Side-chain edits in an antibody Fv modelled against a PqqD family protein

The target was a PqqD family protein from Bacillales, possibly represented here by a single domain. The site was a largely helical surface, where hydrophobic side chains lay among many acidic ones, together with the neighbouring loops.

Target sequence: MKPSRDVFVQYRVINGIKYIMKNYKVFQLDEIGEMIWDSLDGETTLQQIAEKVANTYDVDVETVHNDVEVYIQELLEKKLIEVE

Starting antibody Fv: VH: EVQLLESGGGLVQPGGSLRLSCAASGFTLNTGGASWVRQAPGKGLEWVSSIYFNNGRTYYADSVKGRFTISRDNSKNTLYLQMNSLRAEDTAVYYCARLTHLPGGVFYVMDVWGQGTTVTVSS VL: QAVLTQPASLSASPGASASLTCTLRSGINVGKKFIYWYQQKPGSPPQYLLRYHSDSLKQQGSGVPSRFSGSKDASANAGILLISGLQSEDEADYYCMILHKSGWVFGGGTKLTVL

Modelled complex:
Amino acid sequence: MKPSRDVFVQYRVINGIKYIMKNYKVFQLDEIGEMIWDSLDGETTLQQIAEKVANTYDVDVETVHNDVEVYIQELLEKKLIEVE
Amino acid sequence: EVQLLESGGGLVQPGGSLRLSCAASGFTLNTGGASWVRQAPGKGLEWVSSIYFNNGRTYYADSVKGRFTISRDNSKNTLYLQMNSLRAEDTAVYYCARLTHLPGGVFYVMDVWGQGTTVTVSS
Amino acid sequence: QAVLTQPASLSASPGASASLTCTLRSGINVGKKFIYWYQQKPGSPPQYLLRYHSDSLKQQGSGVPSRFSGSKDASANAGILLISGLQSEDEADYYCMILHKSGWVFGGGTKLTVL
């Protein structure tokens, strides 16, 4: 899986809080969410994203893969990203 | 209104078995995950096991690997802990806890806990 | 060697501040870890207070007063829970927790007494 950001999603910072939004759906990003969002370029695999997060926060990649998978699924359900 | 309720605790001899149940209400055990955490009398908290609902993966503390099995039944909205080959050191209050992502967050948190059920392993 | 070490007890006066420490084992870098904090009163299950990684990556539990906050002391390799404006209801056991490898690890807990 090589997810990519939807071209119609807007990135906004409101009162220091980062958001991505499309239509009537708003999704807040923390520092990890931004790291994941920035990696969604259509070239980076889910496994590679998980490896980056795992290394940054010193956790087994298998465990982080659970969190990243759920996060990506939520973005897909909200139509904020696409997959081939 | 989100609640977890444990049951199935009791007195059991060493080498015996018990199955603990954790009934969820106000939410469905189909997103996020769940954990069992135990607390021996007068002692601290010890994580026992977790299950993640997106892929069904399970994780266990070294002290219980091979003896305990975490599972869930979506039709009953219930989490289980099957405990085999019980030892005296398994004596504890067993809590179930919901694993969830907080808004905008990635890593899980144990945000909702049940009241616990007591397991006593003694001759 | 324990993964997380907390002092067994701490006392402080009403209205003062308490600083509860959670020291990570040598070889685990506090700078990379989320430190989770839980409060437990006698006869009750633990309740989530907050987690802290950095000022830009932290989260307060629902309904938890802002007088509870997290921080880190990198030189001591420790997470810190600060409770300011201590109230009698803050008397409780406090646990730190981290996600380490594939599992969750709790500290031994600190009993906070408010005198």

Heavy- and light-chain residues carry the prefixes H: and L:, and residues without a prefix belong to the target. Numbering is sequential along each chain. Every structure and outcome was computed, and none came from an assay.

In the starting design, H:V106 and H:F107 of CDR-H3 lay against a hydrophobic patch around I32, while H:G104 formed a backbone-to-backbone hydrogen bond with D30. CDR-H2 met N66, E69 and V70, and much of the light-chain contact fell between Y57 and T63. Each variant was built on and compared with the working design, meaning the best design up to that point.

H:G105E with L:S54G was predicted to be tolerated, leaving the starting design in place. The new CDR-H3 glutamate only grazed D30 and Y71, as glycine had, and removing the CDR-L2 serine cost just a marginal contact with E31. Neither position contributed much contact, which may explain the neutral result.

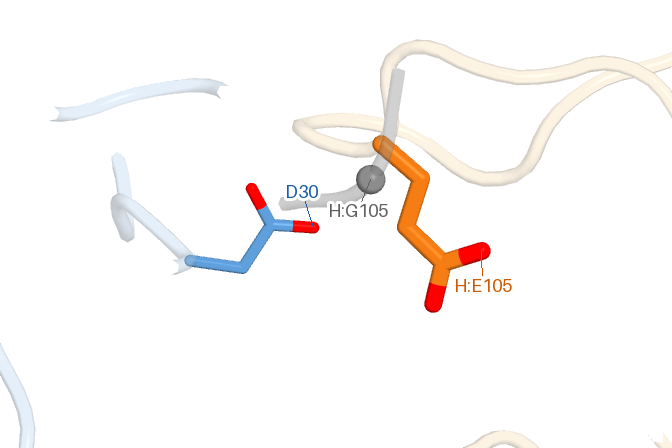
H:G105E beside target D30, with old side chains in gray, new ones in orange and target residues in blue in all close-ups. Throughout, dashed lines are the polar contacts of just the one model drawn; only those that persist from model to model count as bonds in the text.

The pair H:P103E and L:K33Y was predicted to be advantageous, and this variant became the working design. In CDR-L1, lysine had formed a salt bridge and a hydrogen bond with D58, whereas tyrosine rested against D60. The CDR-H3 glutamate brushed Q28 and D30, where proline had made no consistent contact. The binder also shifted: H:Y52 reached V70, and H:N54 exchanged its bond to E69 for contact with Q73 and E74. The gain may have come from this repositioning and could not be assigned to either edit alone.

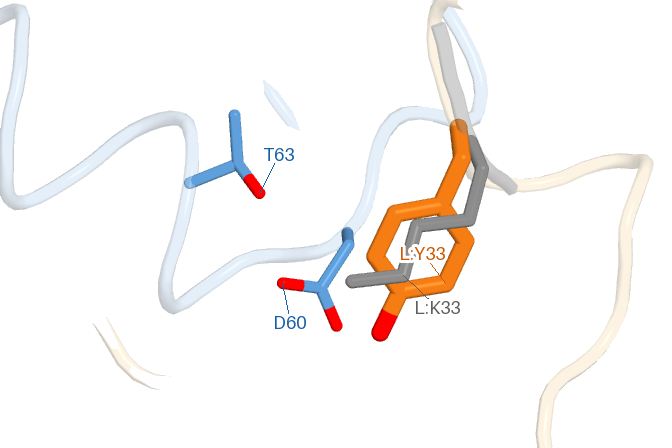
L:K33Y near target D60 and T63, with the old binder superimposed on the new pose.

Combining H:V106N with L:L99H was predicted to be severely damaging, and neither edit was kept. Valine had nestled among I32, I36, D67 and Y71. Asparagine gained a hydrogen bond to D30 but lost I36 and D67, suggesting that a polar amide suited this largely hydrophobic patch poorly. In CDR-L3, histidine still touched T63, but the hydrogen bond from the loop's backbone to that residue disappeared.

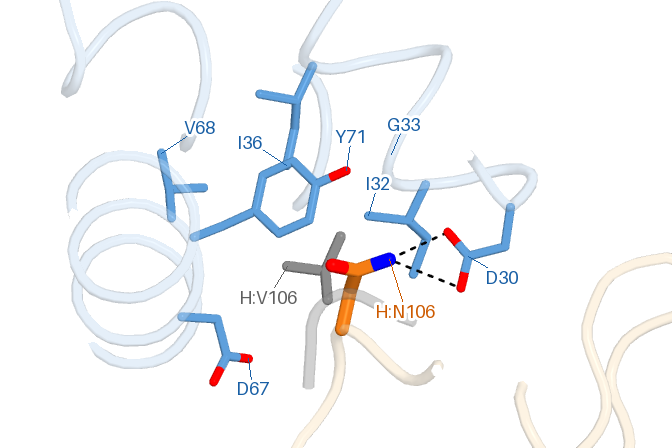
H:V106N among target D30, I32, I36, D67 and Y71.

For H:N54F with H:G104I, the predicted effect was strongly damaging, and the pair was discarded. In the working design, H:N54 lay along Q73 and E74 and hydrogen-bonded to E77, while H:G104 paired with the backbone of D30. The variant could not be placed reliably, so its contacts were unknown. Phenylalanine cannot reproduce the amide's hydrogen bond, and isoleucine restricts a backbone more than glycine does; either might have mattered.

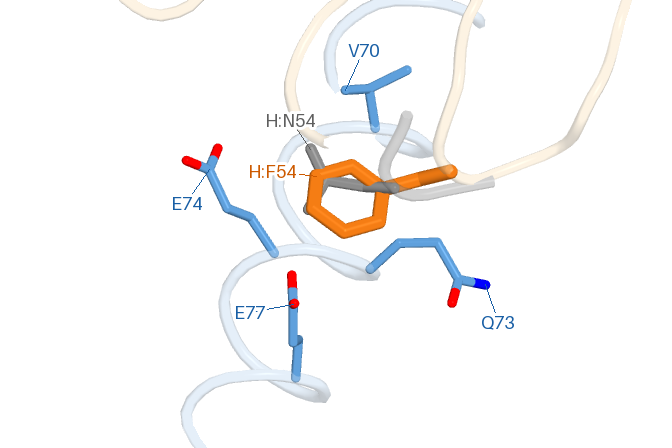
H:N54F with target V70, Q73, E74 and E77.

H:Y59H and H:V106T together were predicted to be highly damaging and were dropped. The shorter histidine in CDR-H2 lost tyrosine's hydrogen bond to N66. Threonine retained I32 and Y71 but lost I36 and D67, and nearby H:Y108 also let go of D67. Since threonine has almost the shape of valine, any cost at this position probably arose from placing a hydroxyl in nonpolar surroundings.

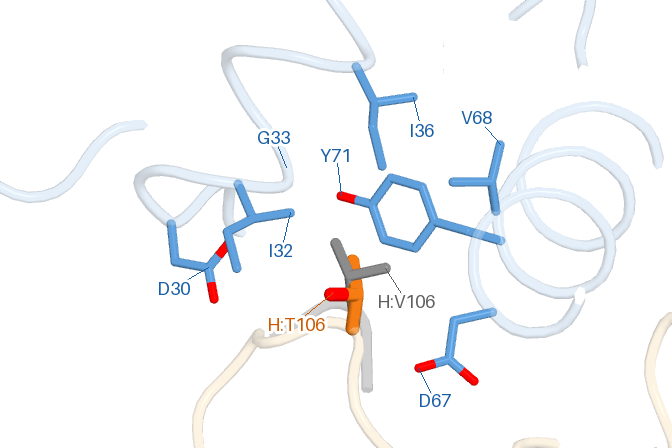
H:V106T among target I32, I36, D67 and Y71.

A variant carrying H:Y52R and H:G105L was predicted to be severely damaging and was set aside. The CDR-H2 tyrosine had covered V70, whereas arginine merely skimmed N66, and H:N54 lost its contacts with E74 and E77. Leucine pressed more closely on D30 than glycine had, but a hydrocarbon beside a carboxylate probably offered little compensation.

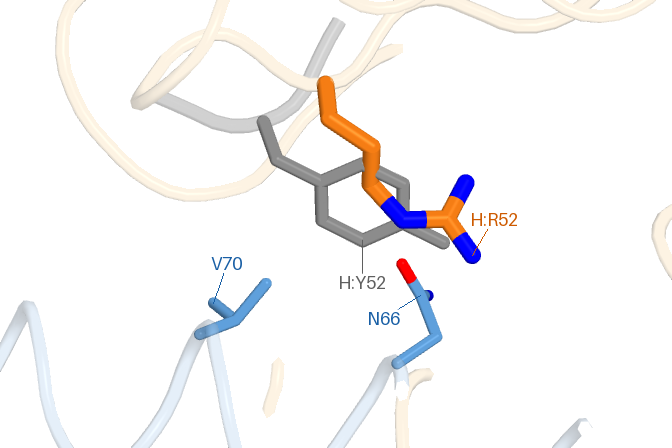
H:Y52R with target N66 and V70.

Pairing H:R57H with L:H53W was predicted to be very damaging, so the working design stood. Arginine in CDR-H2 had formed a salt bridge with E69, and histidine in CDR-L2 had touched V59 while bonding to the backbone of D58. No dependable pose emerged for the variant. Loss of positive charge and crowding by tryptophan were both plausible causes, but no contacts were available to confirm them.

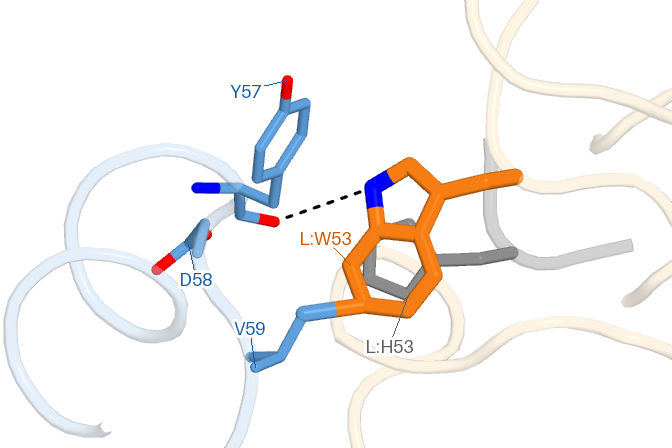
L:H53W with target Y57, D58 and V59.

L:L57N with L:L99W was predicted to be advantageous, and both edits entered the working design. In CDR-L3, tryptophan preserved leucine's packing and backbone hydrogen bond with T63 and extended to N66. In CDR-L2, asparagine gave up leucine's contact with target Y57 and only brushed I32 and V59, while L:F34 gained contact with V59. The broad indole ring may have covered the helix better, although the two edits were not tested separately.

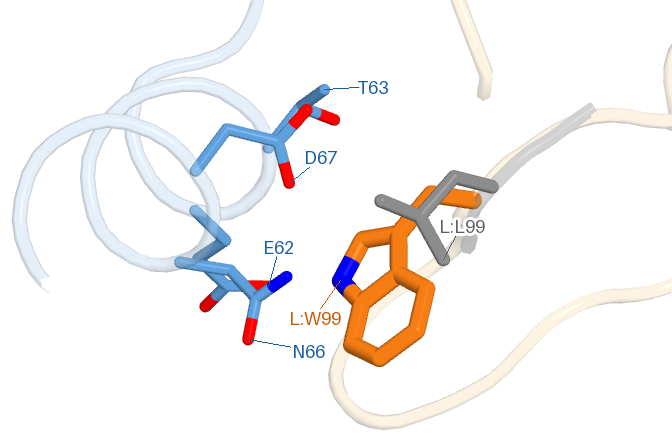
L:L99W beside target E62, T63, N66 and D67.

The edits H:H101R and L:K32N were predicted to be tolerated, but brought no clear gain and were not retained. In CDR-H3, arginine replaced histidine's hydrogen bond to E74 with a salt bridge and reached F27 and Y71. In CDR-L1, asparagine traded lysine's salt bridge with D58 for a hydrogen bond to that residue's backbone, keeping the main-chain pairing with D60. A gain on one chain may have offset a loss on the other.

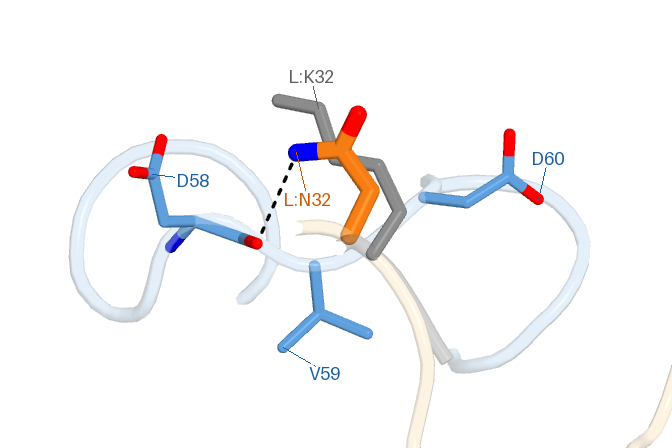
L:K32N beside target D58, V59 and D60.

At adjacent CDR-H3 positions, H:G105F and H:V106A were predicted to be strongly damaging and were rejected. Alanine withdrew from the patch that valine had occupied, and phenylalanine took its place against I32, I36, D67, V68 and Y71. However, H:G104 lost its backbone bond with D30. Filling the patch from the neighbouring position may therefore have distorted the loop.

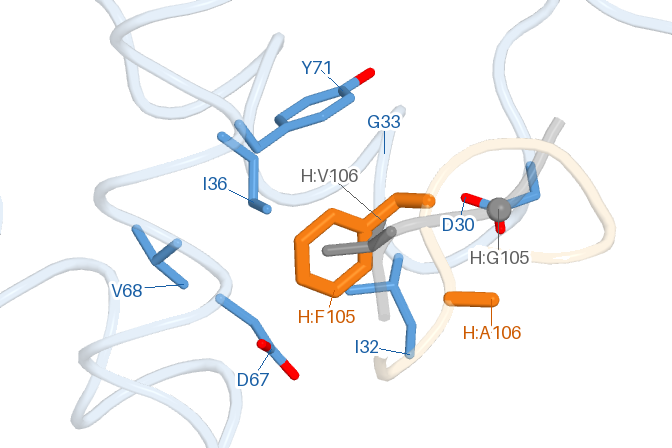
H:G105F and H:V106A among target D30, I32, I36, D67, V68 and Y71.

With H:R57T and L:N57W, the predicted outcome was severely damaging, and neither edit was carried forward. Threonine, short and uncharged, made no lasting contact where arginine had paired with E69. Tryptophan lay more fully against E31 and I32 than asparagine had, and other contacts appeared elsewhere, although H:N54 lost V70. The added packing apparently could not make up for these losses.

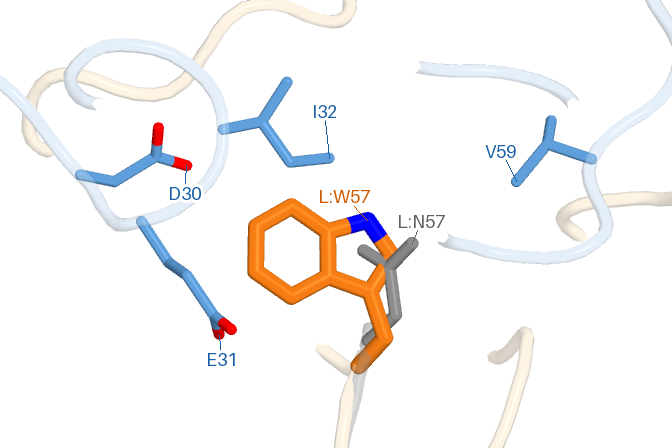
L:N57W near target D30, E31, I32 and V59.

In CDR-H2, H:N54E plus H:Y59R was predicted to be highly damaging and was not adopted. Glutamate kept only V70, losing asparagine's contacts with Q73, E74 and E77, plausibly through repulsion by the target's glutamates. Arginine exchanged tyrosine's bond to N66 for salt bridges with D60 and E62 and a hydrogen bond to T63. Even on this acidic surface, the new charge pairs did not rescue the variant.

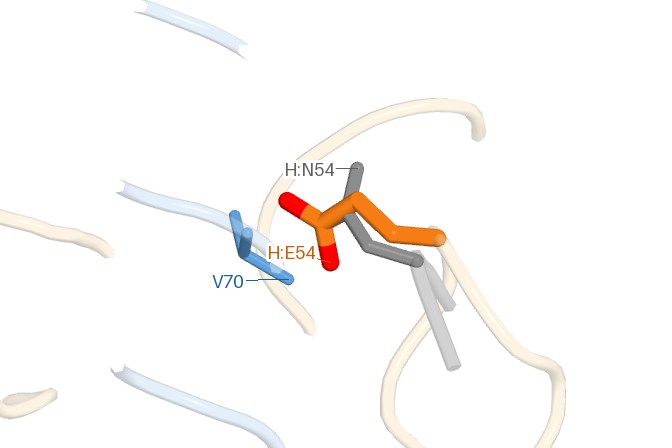
H:N54E near target V70, with the old binder superimposed on the new pose.

H:G32Y together with H:Y108N was predicted to be very damaging, leaving the working design unchanged. Glycine in CDR-H1 had grazed V70, but its larger replacement found no stable contact. In CDR-H3, asparagine kept the backbone bond to D67 and added a side-chain bond, while losing tyrosine's packing on V70. Covering that nonpolar residue may have been worth more than the extra hydrogen bond.

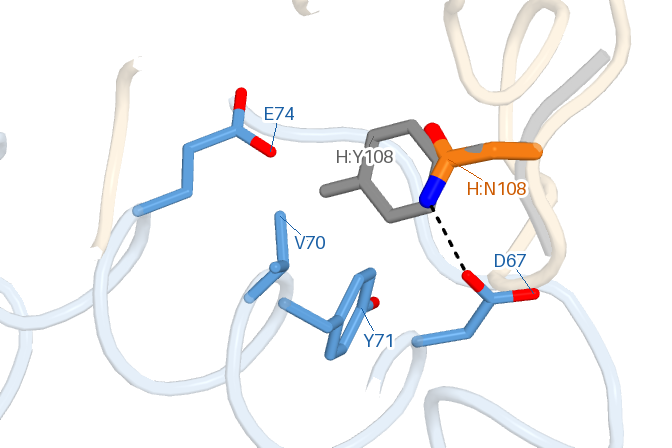
H:Y108N with target D67, V70, Y71 and E74.

The combination of H:R57Y and L:H53A was predicted to be damaging and was discarded. Tyrosine still reached E69 but could not supply arginine's salt bridge. Alanine lost histidine's hydrogen bonds to the target backbone at Y57 and D58 and scarcely met V59, while L:Y33 parted from D60. Weaker polar anchoring on both chains was a likely explanation.

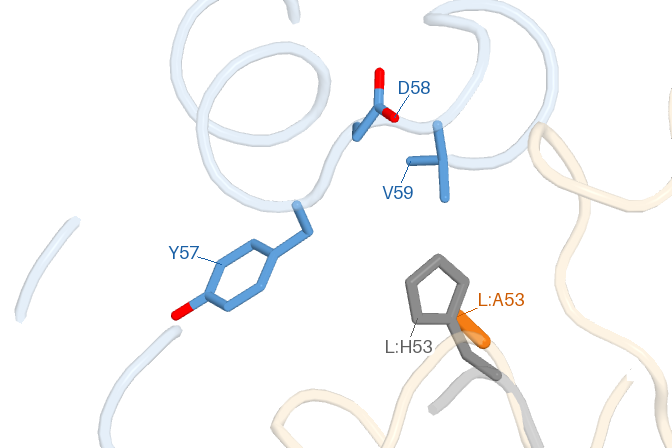
L:H53A with target Y57, D58 and V59.

L:Y33K, which restored the starting residue, was combined with L:K101G; the pair was predicted to be damaging and was not kept. Lysine replaced tyrosine's hydrogen bond to D60 with salt bridges to D60 and E62. In CDR-L3, glycine bonded through its backbone to E62, which the former lysine had hardly reached. Although L:W99 lost N66, these mostly favorable-looking changes did not readily explain the result.

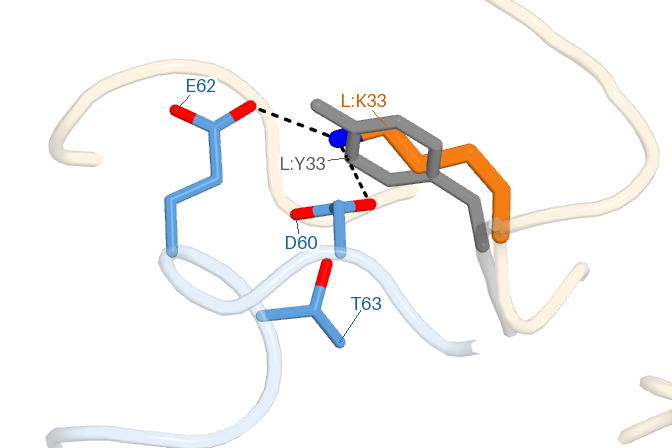
L:Y33K beside target D60, E62 and T63.

Introducing H:H101W and L:Y33T was predicted to be severely damaging, and both were dropped. Histidine had hydrogen-bonded to E74, and tyrosine had both bonded to and rested on D60. The variant's placement was too uncertain to interpret. As arginine had been tolerated in place of H:H101, the rigid bulk of tryptophan or the short reach of threonine seemed a likelier cause than the loss of histidine itself.

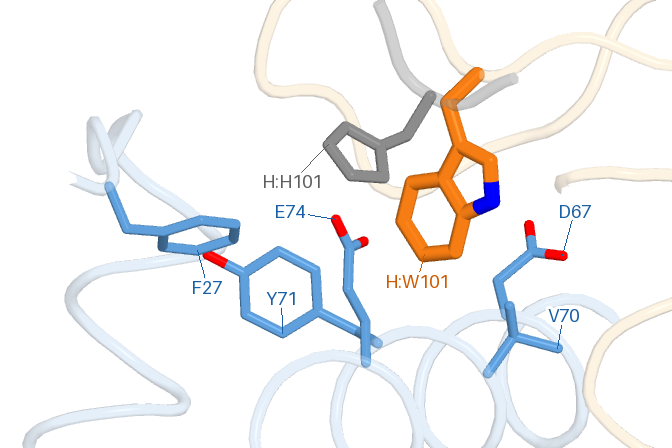
H:H101W with target F27, D67, V70, Y71 and E74.

H:T31K with H:V106L was predicted to be strongly damaging and was set aside. In CDR-H1, threonine had lightly touched E74, whereas lysine brought its positive charge close to that of K78. Leucine kept valine's contacts and added D67 and V68, but the bonds from H:G104 to D30 and from H:H101 to E74 were lost. Charge repulsion, displacement of CDR-H3 by the larger side chain, or both may have been responsible.

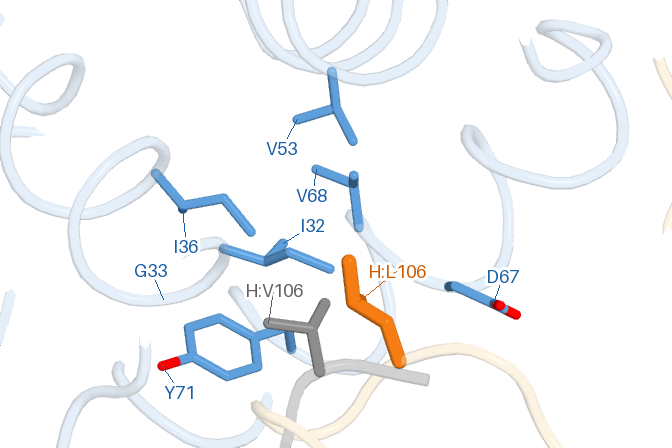
H:V106L among target I32, I36, V53, D67, V68 and Y71.

The best design overall carried H:P103E, L:K33Y, L:L57N and L:L99W. It was predicted to be far better than the starting design, and its interface was modelled with confidence.

Final design: VH: EVQLLESGGGLVQPGGSLRLSCAASGFTLNTGGASWVRQAPGKGLEWVSSIYFNNGRTYYADSVKGRFTISRDNSKNTLYLQMNSLRAEDTAVYYCARLTHLEGGVFYVMDVWGQGTTVTVSS VL: QAVLTQPASLSASPGASASLTCTLRSGINVGKYFIYWYQQKPGSPPQYLLRYHSDSNKQQGSGVPSRFSGSKDASANAGILLISGLQSEDEADYYCMIWHKSGWVFGGGTKLTVL

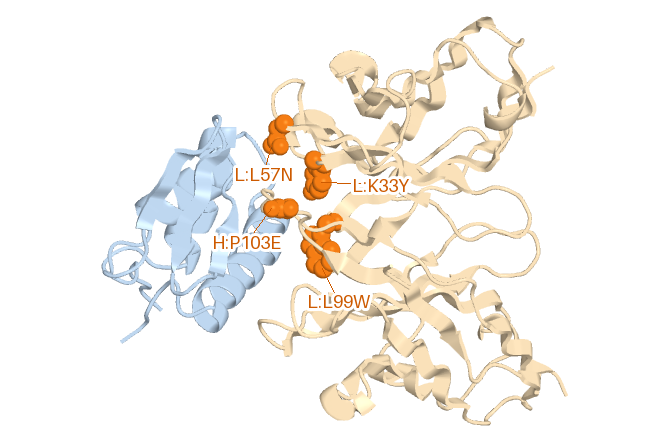
The final complex, with the target in pale blue, the binder in pale orange and side chains that differ from the start as orange spheres.

Because all edits came in pairs, preferences at single positions remained inferences. At the centre of the interface, the predictions favored a compact nonpolar side chain, as in H:V106, against I32, I36 and Y71. It was supported by the aromatic H:F107 on I32 and V64, by H:Y108 on D67 and V70, and by the backbone bond from H:G104 to D30. Along the acidic helix they favored well-placed polar partners: H:Y59 for N66, positively charged H:R57 for E69, histidine or arginine at H:101 for E74, and neutral H:N54 for E77, with H:Y52 covering V70. On the light chain, they favored the aromatics L:Y33 at D60 and L:W99 at T63 and N66, with L:H53 and L:K32 bonding to the target's backbone.

The predictions disfavored variants that made H:V106 polar, smaller or larger, placed bulky hydrophobic residues at H:G104 or H:G105, removed the salt bridge to E69, or brought like charges together. Extra packing or new salt bridges were generally not expected to help when these central contacts were lost.